Designing a minibinder for a DUF177 domain-containing protein

The surface this binder covers combines a partly hydrophobic helix, the edge of a strand, and loops rich in glycine and acidic residues. It belongs to the target, a DUF177 domain-containing protein from the Terrabacteria group. The binder has 82 residues and three helices.

Target sequence: MRVDVRDLAPGETLRAAFEEHLTLHGDGQPTEAQAHGEVRIDRTGQGVRLRGRIEAQADLVCSRCLLDFTGTLSVDLDEGFALGSGPQPDGGELGPQDFVQWVGPDHQLDVSEVVRQHLQIAVPMAPLHRPDCRGLCPVCGANWNEQRCEHVSSRGPQGRSDL

Starting binder: NEELRKLIRKVLLGFLRGYQALIDSGRNSAKAREEVAERLMKELEEVFDEFDDDDSDETREMKADARAQFRRYERYFNELLQ

Here is the predicted structure of the unmutated complex.
């Protein structure tokens, strides 16, 4: 979703449904997510303000038992964007202006990228398919959520892969 | 703690955007990436310092997760930008 902000007069509001498949990047396999919700774009005197509520179903892997599962992510958007030509490309040192968000030179607000960034931060570092996941046996790989192998008795009920 | 979580997310978004600004401006050097990382890690630690009185397991886990997430993004962008 890209929105042309030149069509908004000061004080005007644009509302849109958001419904997109997004790839979230990390230090391993990309996380696929189906995102849905609503966004609101308000023209301000100095730029535009993007607000919205986005929910996503993300394809995750349990950090303890490695089961593939679908997790739900939720994010609230409230972001300001300046109108103008953006940062000066000169290869010099970073200054405060380099961290201001700008609408691109084509006057398109990339809503999809903003949503992707928020969802990417919302992905848990150690996802669990359930809060009480017992994990895998470090000796034989048995899934302790579904069975108890002979190695569980040496650790009692707290046997986990982080032995 | 909802306030700590919101502040952490704000800093992490700033980190993602700082690296994107380097790409967009053509200022992507190892030195420039280090300056972004140093500035934003300092901001993250300042947020953590505001919650030093809270030594709960939840708060410690949130701080550890935030540091791990920062390093994940730093690694990702360093690999992408090479």
């Amino acid at each position: 979703m890209r929105v042309d902000v030149r069509d908004l007069a000061p004080g005007e509001t644009l509302r849109a449904a958001f419904e997109e498949h997004l790839t979230l990047h990390g230090d391993g396999q990309p996380t696929e997510a189906q995102a849905h919700g609503e966004v609101r774009i308000d023209r301000t005197g100095q730029g535009v303000r993007l607000r919205g509520r986005i929910e996503a179903q993300a394809d995750l892997v349990c950090s303890r038992c490695l089961l593939d599962f679908t997790g739900t992510l939720s994010v609230d958007l409230d972001e300001g964007f300046a109108l103008g030509s953006g940062p000066q490309p000169d290869g010099g040192e970073l200054g405060p202006q380099d961290f201001v968000q700008w609408v691109g030179p084509d006057h398109q607000l990339d809503v999809s990228e903003v949503v992707r960034q928020h969802l990417q931060i919302a992905v848990p570092m150690a996802p669990l398919h359930r809060p009480d996941c017992r994990g895998l046996c470090p000796v034989c790989g048995a899934n302790w959520n579904e069975q108890r192998c002979e190695h569980v008795s040496s650790r009692g009920p707290q046997g986990r892969s982080d032995l | 703690n909802e306030e700590l979580r919101k502040l952490i997310r704000k800093v992490l978004l700033g980190f993602l955007r700082g690296y994107q600004a380097l790409i967009d401006s053509g200022r992507n050097s190892a030195k420039a990436r280090e300056e972004v990382a140093e500035r934003l890690m300092k901001e993250l630690e300042e947020v953590f310092d505001e919650f030093d009185d809270d030594d709960s397991d939840e708060t410690r886990e949130m701080k550890a997760d935030a540091r791990a997430q920062f390093r994940r993004y730093e690694r990702y962008f360093n690999e992408l930008l090479q």

All structures here, and all judgments of stronger, weaker or unchanged binding, are computed rather than measured. Each variant is made from and compared with the best design so far, called the incumbent.

Problem: Does S25T/R39E/Q69N make this a weaker binder?

Solution: Yes, it is predicted to be weaker, so the starting design stays. Originally, binder Ser25 grazes target Pro89, binder Arg39 rests on target Phe99, and binder Gln69 hydrogen-bonds to the backbone of target Ile121. The variant cannot be placed reliably, so its contacts cannot identify a culprit.

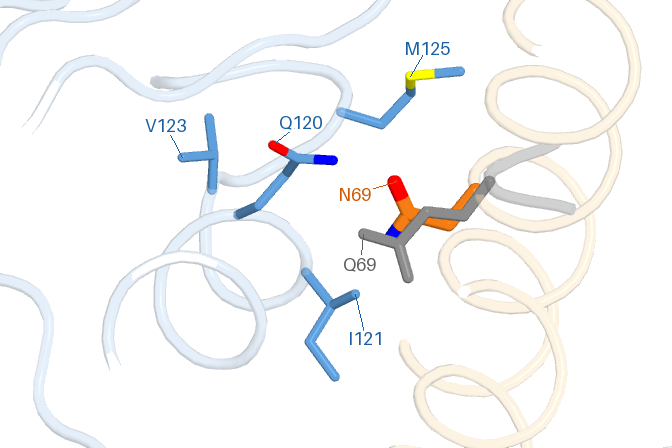
Q69N near target Ile121 and Met125, with the old side chain gray, the new one orange and target residues blue. Here and below, any dashes link polar atoms that lie close in one sampled model; a bond that most other predictions lack is treated as absent in the text.

Problem: If G18P/R27Y were made, would binding suffer?

Solution: Yes, predicted binding suffers, and the variant, which has no dependable pose, is dropped. The binder's loop residue Arg27 pairs with target Asp98 and hydrogen-bonds to the target backbone at Gly92 and Glu93. Tyrosine lacks that charge, while proline may distort helix 1; either could be responsible.

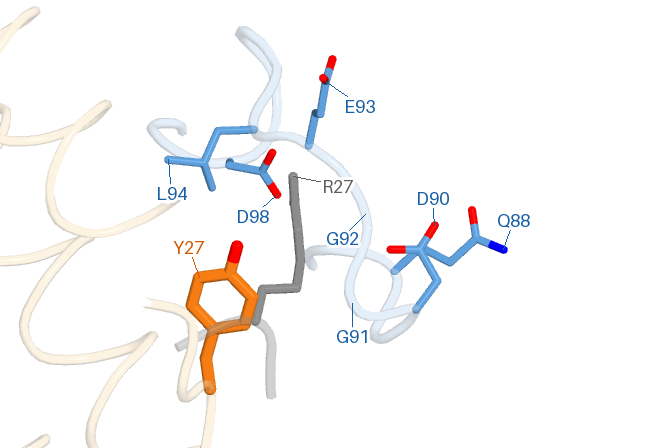
R27Y overlaid on the incumbent's pose, near target Gly92, Glu93 and Asp98.

Problem: Would R17Y/R72Q/Y76R bind more weakly than the incumbent, or more strongly?

Solution: More weakly, the prediction says, so the incumbent remains. Binder Arg17 forms a salt bridge with target Glu79, while binder Arg72 and Tyr76 lie against the target loop from His25 to Asp27. Disturbing both patches may be costly, but the variant's placement is too uncertain to tell.

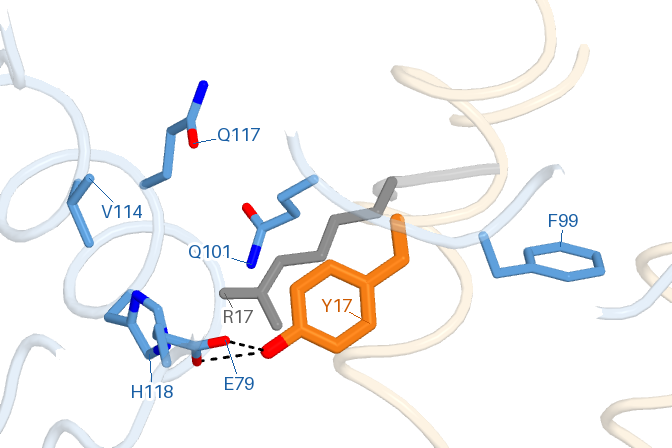
R17Y near target Glu79, Gln101 and Gln117.

Problem: Might Y73Q weaken the binder?

Solution: No, it is predicted to be far stronger and becomes the incumbent. On binder helix 3, tyrosine lies against target Gln120 and Ile121 and hydrogen-bonds to the former's backbone. Glutamine instead bonds to the Gln120 side chain and the backbone of target His25, and binder Arg72 gains a backbone bond to target Val123. A slimmer side chain that both donates and accepts hydrogen bonds seems to suit this polar spot.

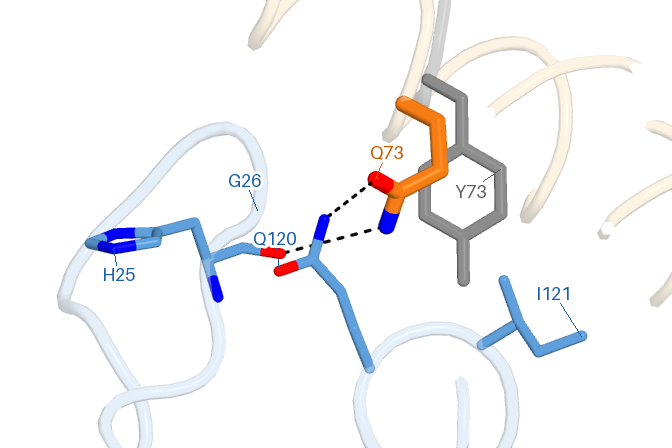
Y73Q near target His25, Gln120 and Ile121.

Problem: Would binding suffer with R9K?

Solution: No, modelled binding improves, and the replacement is kept. Arginine on binder helix 1 only skims the target, whereas lysine rests against target His118 and hydrogen-bonds to both it and the backbone of target Asp76. The charge is unchanged, so the compact tip probably fits better between strand and helix.

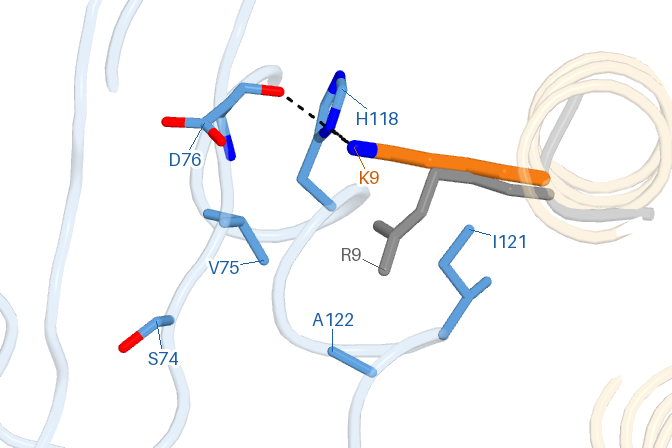
R9K near target Asp76 and His118.

Problem: Would Q69N alone bind more weakly or more strongly?

Solution: Probably neither; predicted binding is roughly equal, and Gln69 stays. The shorter asparagine keeps the backbone bond to target Ile121 and contact with target Met125, but loses the bond to target Val123. Binder Gln73 also loses contacts, while binder Arg72 settles against that valine, perhaps compensating.

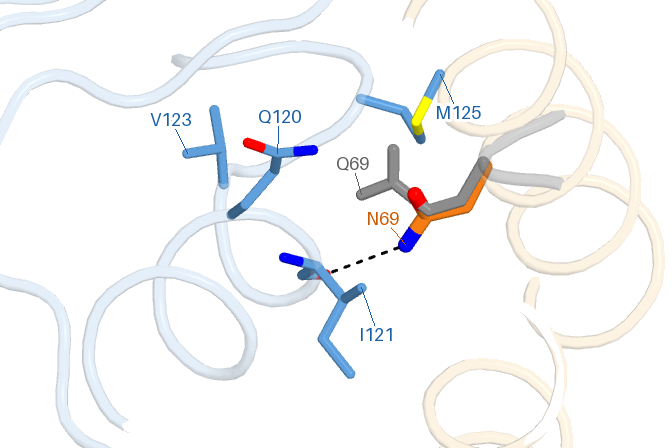
Q69N near target Ile121, Val123 and Met125.

Problem: Can you tell whether E35K/A64R/A68L gives a weaker binder?

Solution: It is predicted to be stronger, in fact, and all three replacements carry forward. On binder helix 2, Lys35 forms a salt bridge with target Glu93, where glutamate offered a like charge. Binder Leu68 touches target Met125, as alanine did, and position 64 makes no lasting contact either way. The charge reversal is a plausible cause, though it is not tested alone.

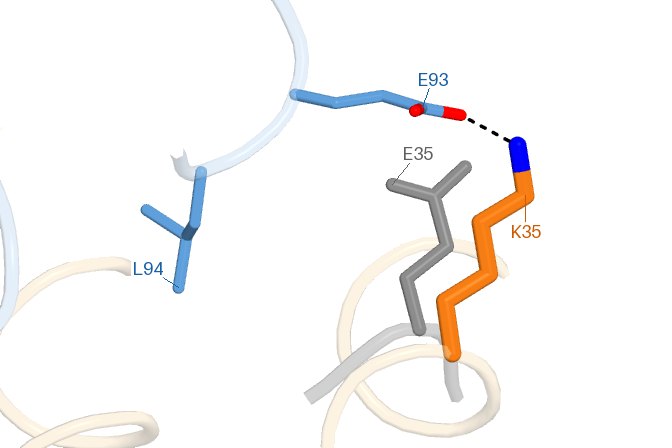
E35K near target Glu93 and Leu94.

Problem: If L13V/L22M/D65S were made, would binding suffer?

Solution: Yes, computed binding suffers, and the incumbent stands. Binder Leu13 covers target Gln117, His118 and Ile121, but valine no longer reaches Gln117. Binder Met22 only brushes target Leu94, and binder position 65 shifts from target Met125 to Leu163. Binder Lys9 also loses its bond to His118, so a looser fit along the target helix may contribute.

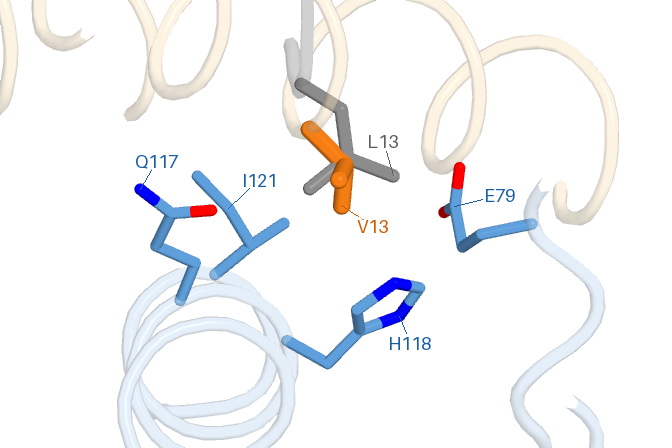
L13V near target Gln117, His118 and Ile121.

Problem: Is L12W/S25I/R75F likely to bind more weakly or more strongly?

Solution: Far more weakly, by prediction, and it is discarded. In the incumbent, Leu12 meets target Ile121, Ser25 meets target Pro89, and Arg75 pairs with target Asp27. Added bulk or the missing charge could explain the drop, but no trustworthy pose is available to decide.

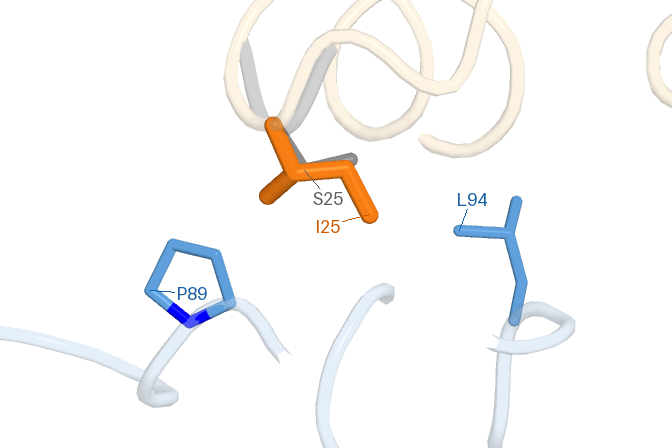
S25I overlaid on the incumbent's pose, near target Pro89 and Leu94.

Problem: Does R72K make the binder weaker?

Solution: Yes, weaker in the model, so Arg72 stays. Lysine on helix 3 still touches target Gly26, Asp27 and Met125, but the salt bridge to Asp27 disappears, and binder Gln69 no longer presses against target Ile121. Arginine's reach and broad tip apparently matter beyond its charge.

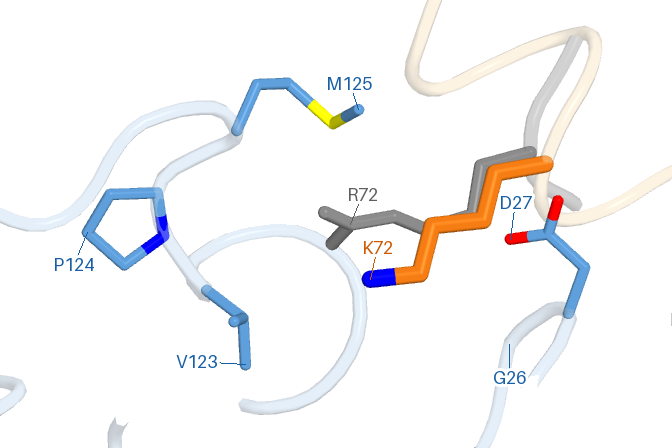
R72K near target Gly26, Asp27 and Met125.

Problem: Would S25V/R39N cause binding to suffer?

Solution: Yes, binding is expected to suffer, and neither replacement is kept. Valine touches target Pro89 just as serine does, but binder Asn39 loses arginine's contact with target Phe99. Binder Arg27 also loses its backbone bonds and its pairing with target Asp98, suggesting a looser hold on this whole stretch.

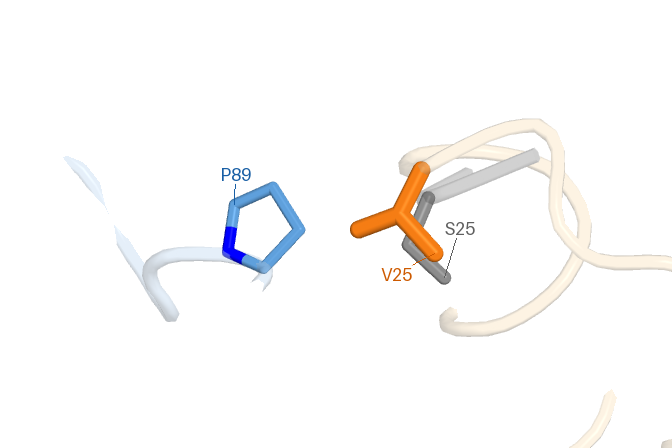
S25V near target Pro89.

Problem: Would L40G/K42R/E61R bind more weakly than the incumbent, or more strongly?

Solution: Probably neither; the predictions are about level, and the incumbent remains. Glycine gives up binder Leu40's contact with target Phe99, while binder positions 42 and 61 have no steady partner before or after. Binder Arg17 loses its bond to target Gln117, and binder Val36 leaves target Leu94. The contacts do not explain why these losses are tolerated.

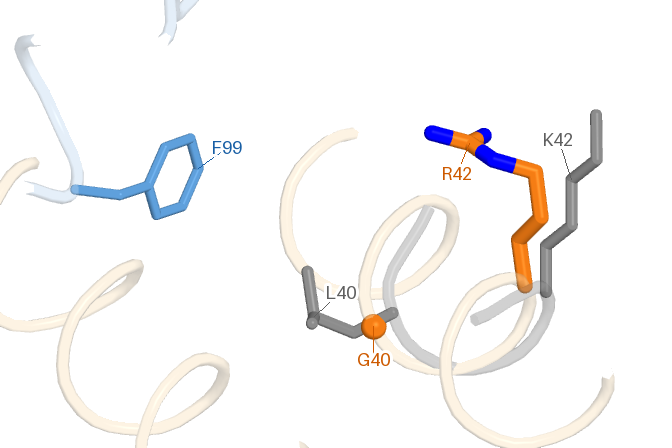
L40G/K42R shown with target Phe99.

Problem: Might L22M by itself give a weaker binder?

Solution: Not weaker, just equivalent in the prediction, so Leu22 stays. Both side chains lie against target Leu94. This suggests that the loss with L13V/L22M/D65S involves the other replacements, or the combination.

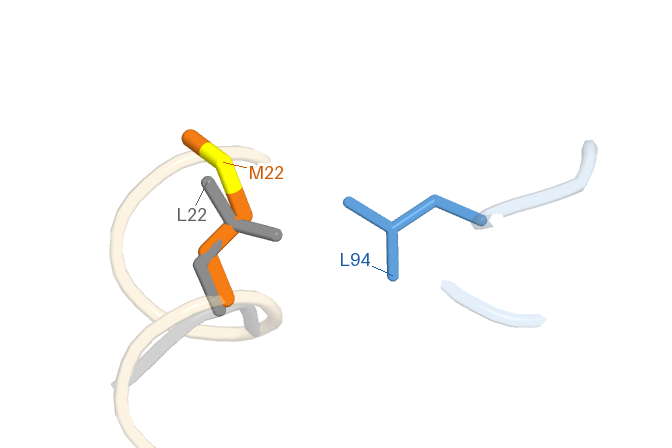
L22M near target Leu94.

Problem: If R27M/R39E were made, would binding suffer?

Solution: Yes, modelled binding suffers, and both arginines stay. Binder Arg27 pairs with target Asp90 and Asp98, and binder Arg39 rests on target Phe99; neither new residue holds a contact. Binder Lys35 also loses its salt bridge to target Glu93. Making the binder more negative beside this acidic loop is a likely cause.

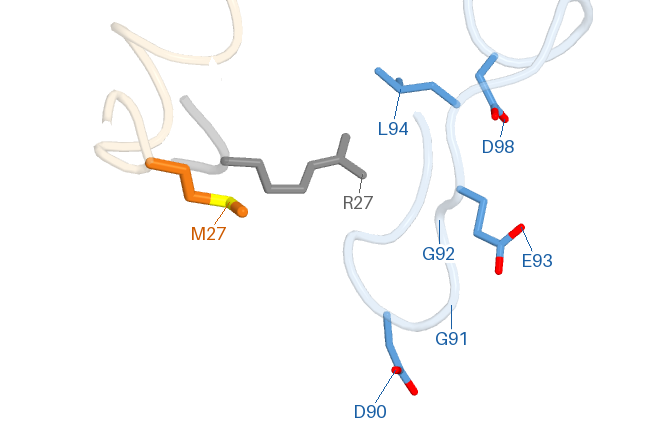
R27M near target Asp90, Glu93 and Asp98.

Problem: Would R17Q bind more weakly or more strongly?

Solution: More weakly, the model suggests, so it is set aside. Glutamine on helix 1 preserves the hydrogen bond to target Gln101 but loses the salt bridge to target Glu79 and the bond to target Gln117. Linking all three appears to need arginine's length and charge.

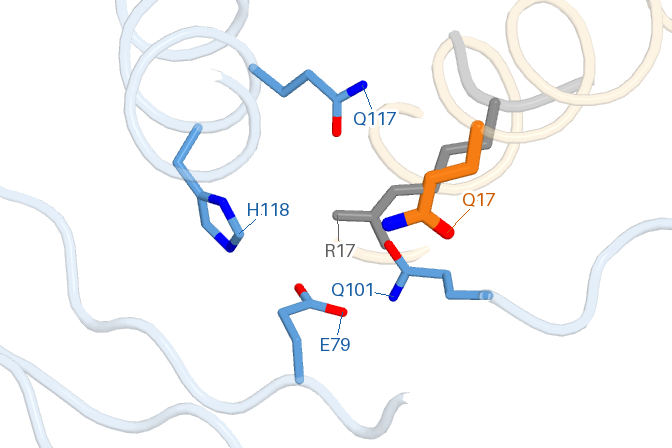
R17Q near target Glu79, Gln101 and Gln117.

Problem: Does L16I/A21L make this a weaker binder?

Solution: No, it is predicted to be stronger, and both replacements are kept. Binder Ile16 touches target Gln117 and Ile121, as leucine did. Binder Leu21 settles against target Leu94 and Asp98, which alanine scarcely reached. Nearby, binder Arg39 gains a backbone bond to Leu94, while binder Arg27 loses its links to target Glu93 and Asp98. Filling the space at position 21 may outweigh those losses, though the replacements are not tested separately.

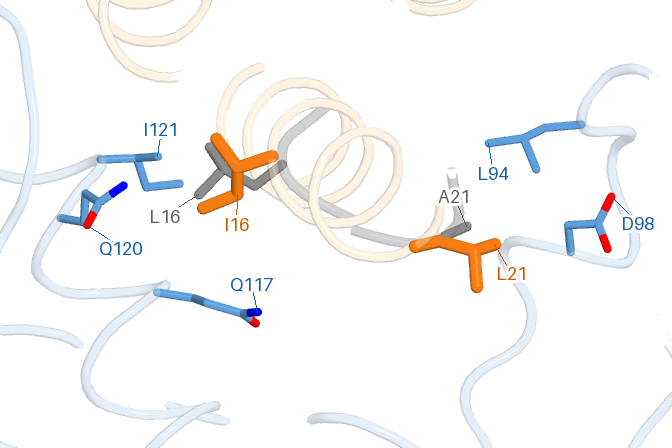
L16I/A21L near target Leu94, Asp98, Gln117 and Ile121.

This incumbent is the best design overall. It carries R9K/L16I/A21L/E35K/A64R/A68L/Y73Q, has a confidently modelled interface, and is predicted to bind far better than the start.

Final binder: NEELRKLIKKVLLGFIRGYQLLIDSGRNSAKAREKVAERLMKELEEVFDEFDDDDSDETREMKRDARLQFRRQERYFNELLQ

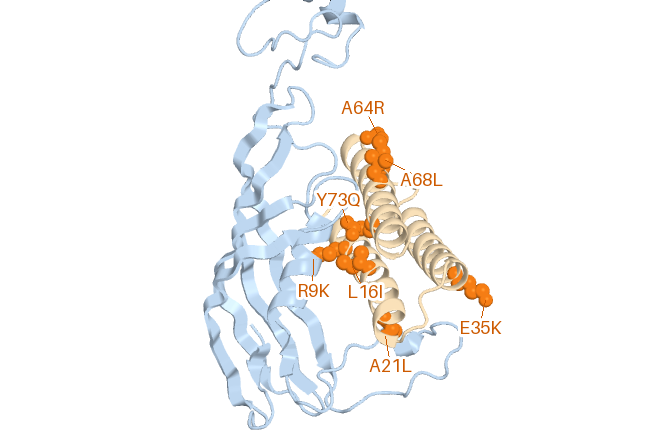
The whole final complex, with the target pale blue, the binder pale orange and side chains that differ from the start as orange spheres.

The predictions favor aliphatic side chains at binder positions 12, 13 and 16 over target Ile121, and at 21, 22 and 36 around target Leu94, with methionine tolerated at 22. Beside these patches they favor polar groups that bridge two target segments. The clearest cases are binder Gln73, between target His25 and Gln120, and binder Lys9, between target Asp76 and His118. Binder position 69 accepts glutamine or asparagine against the target backbone.

They also favor positive charge facing the target's acids: binder Arg17 at Glu79, binder Arg72 and Arg75 at Asp27, and binder Arg27, Lys35 and Arg39 along the target stretch from Asp90 to Phe99. Arginine and lysine are not interchangeable, since position 9 prefers lysine and position 72 arginine.

Single replacements argue against tyrosine at 73 and glutamine at 17. Less certainly, because the evidence comes from combined replacements, the predictions discourage removing the arginines at 27, 39 and 75, shortening position 13, enlarging positions 12 and 25, and putting proline in helix 1.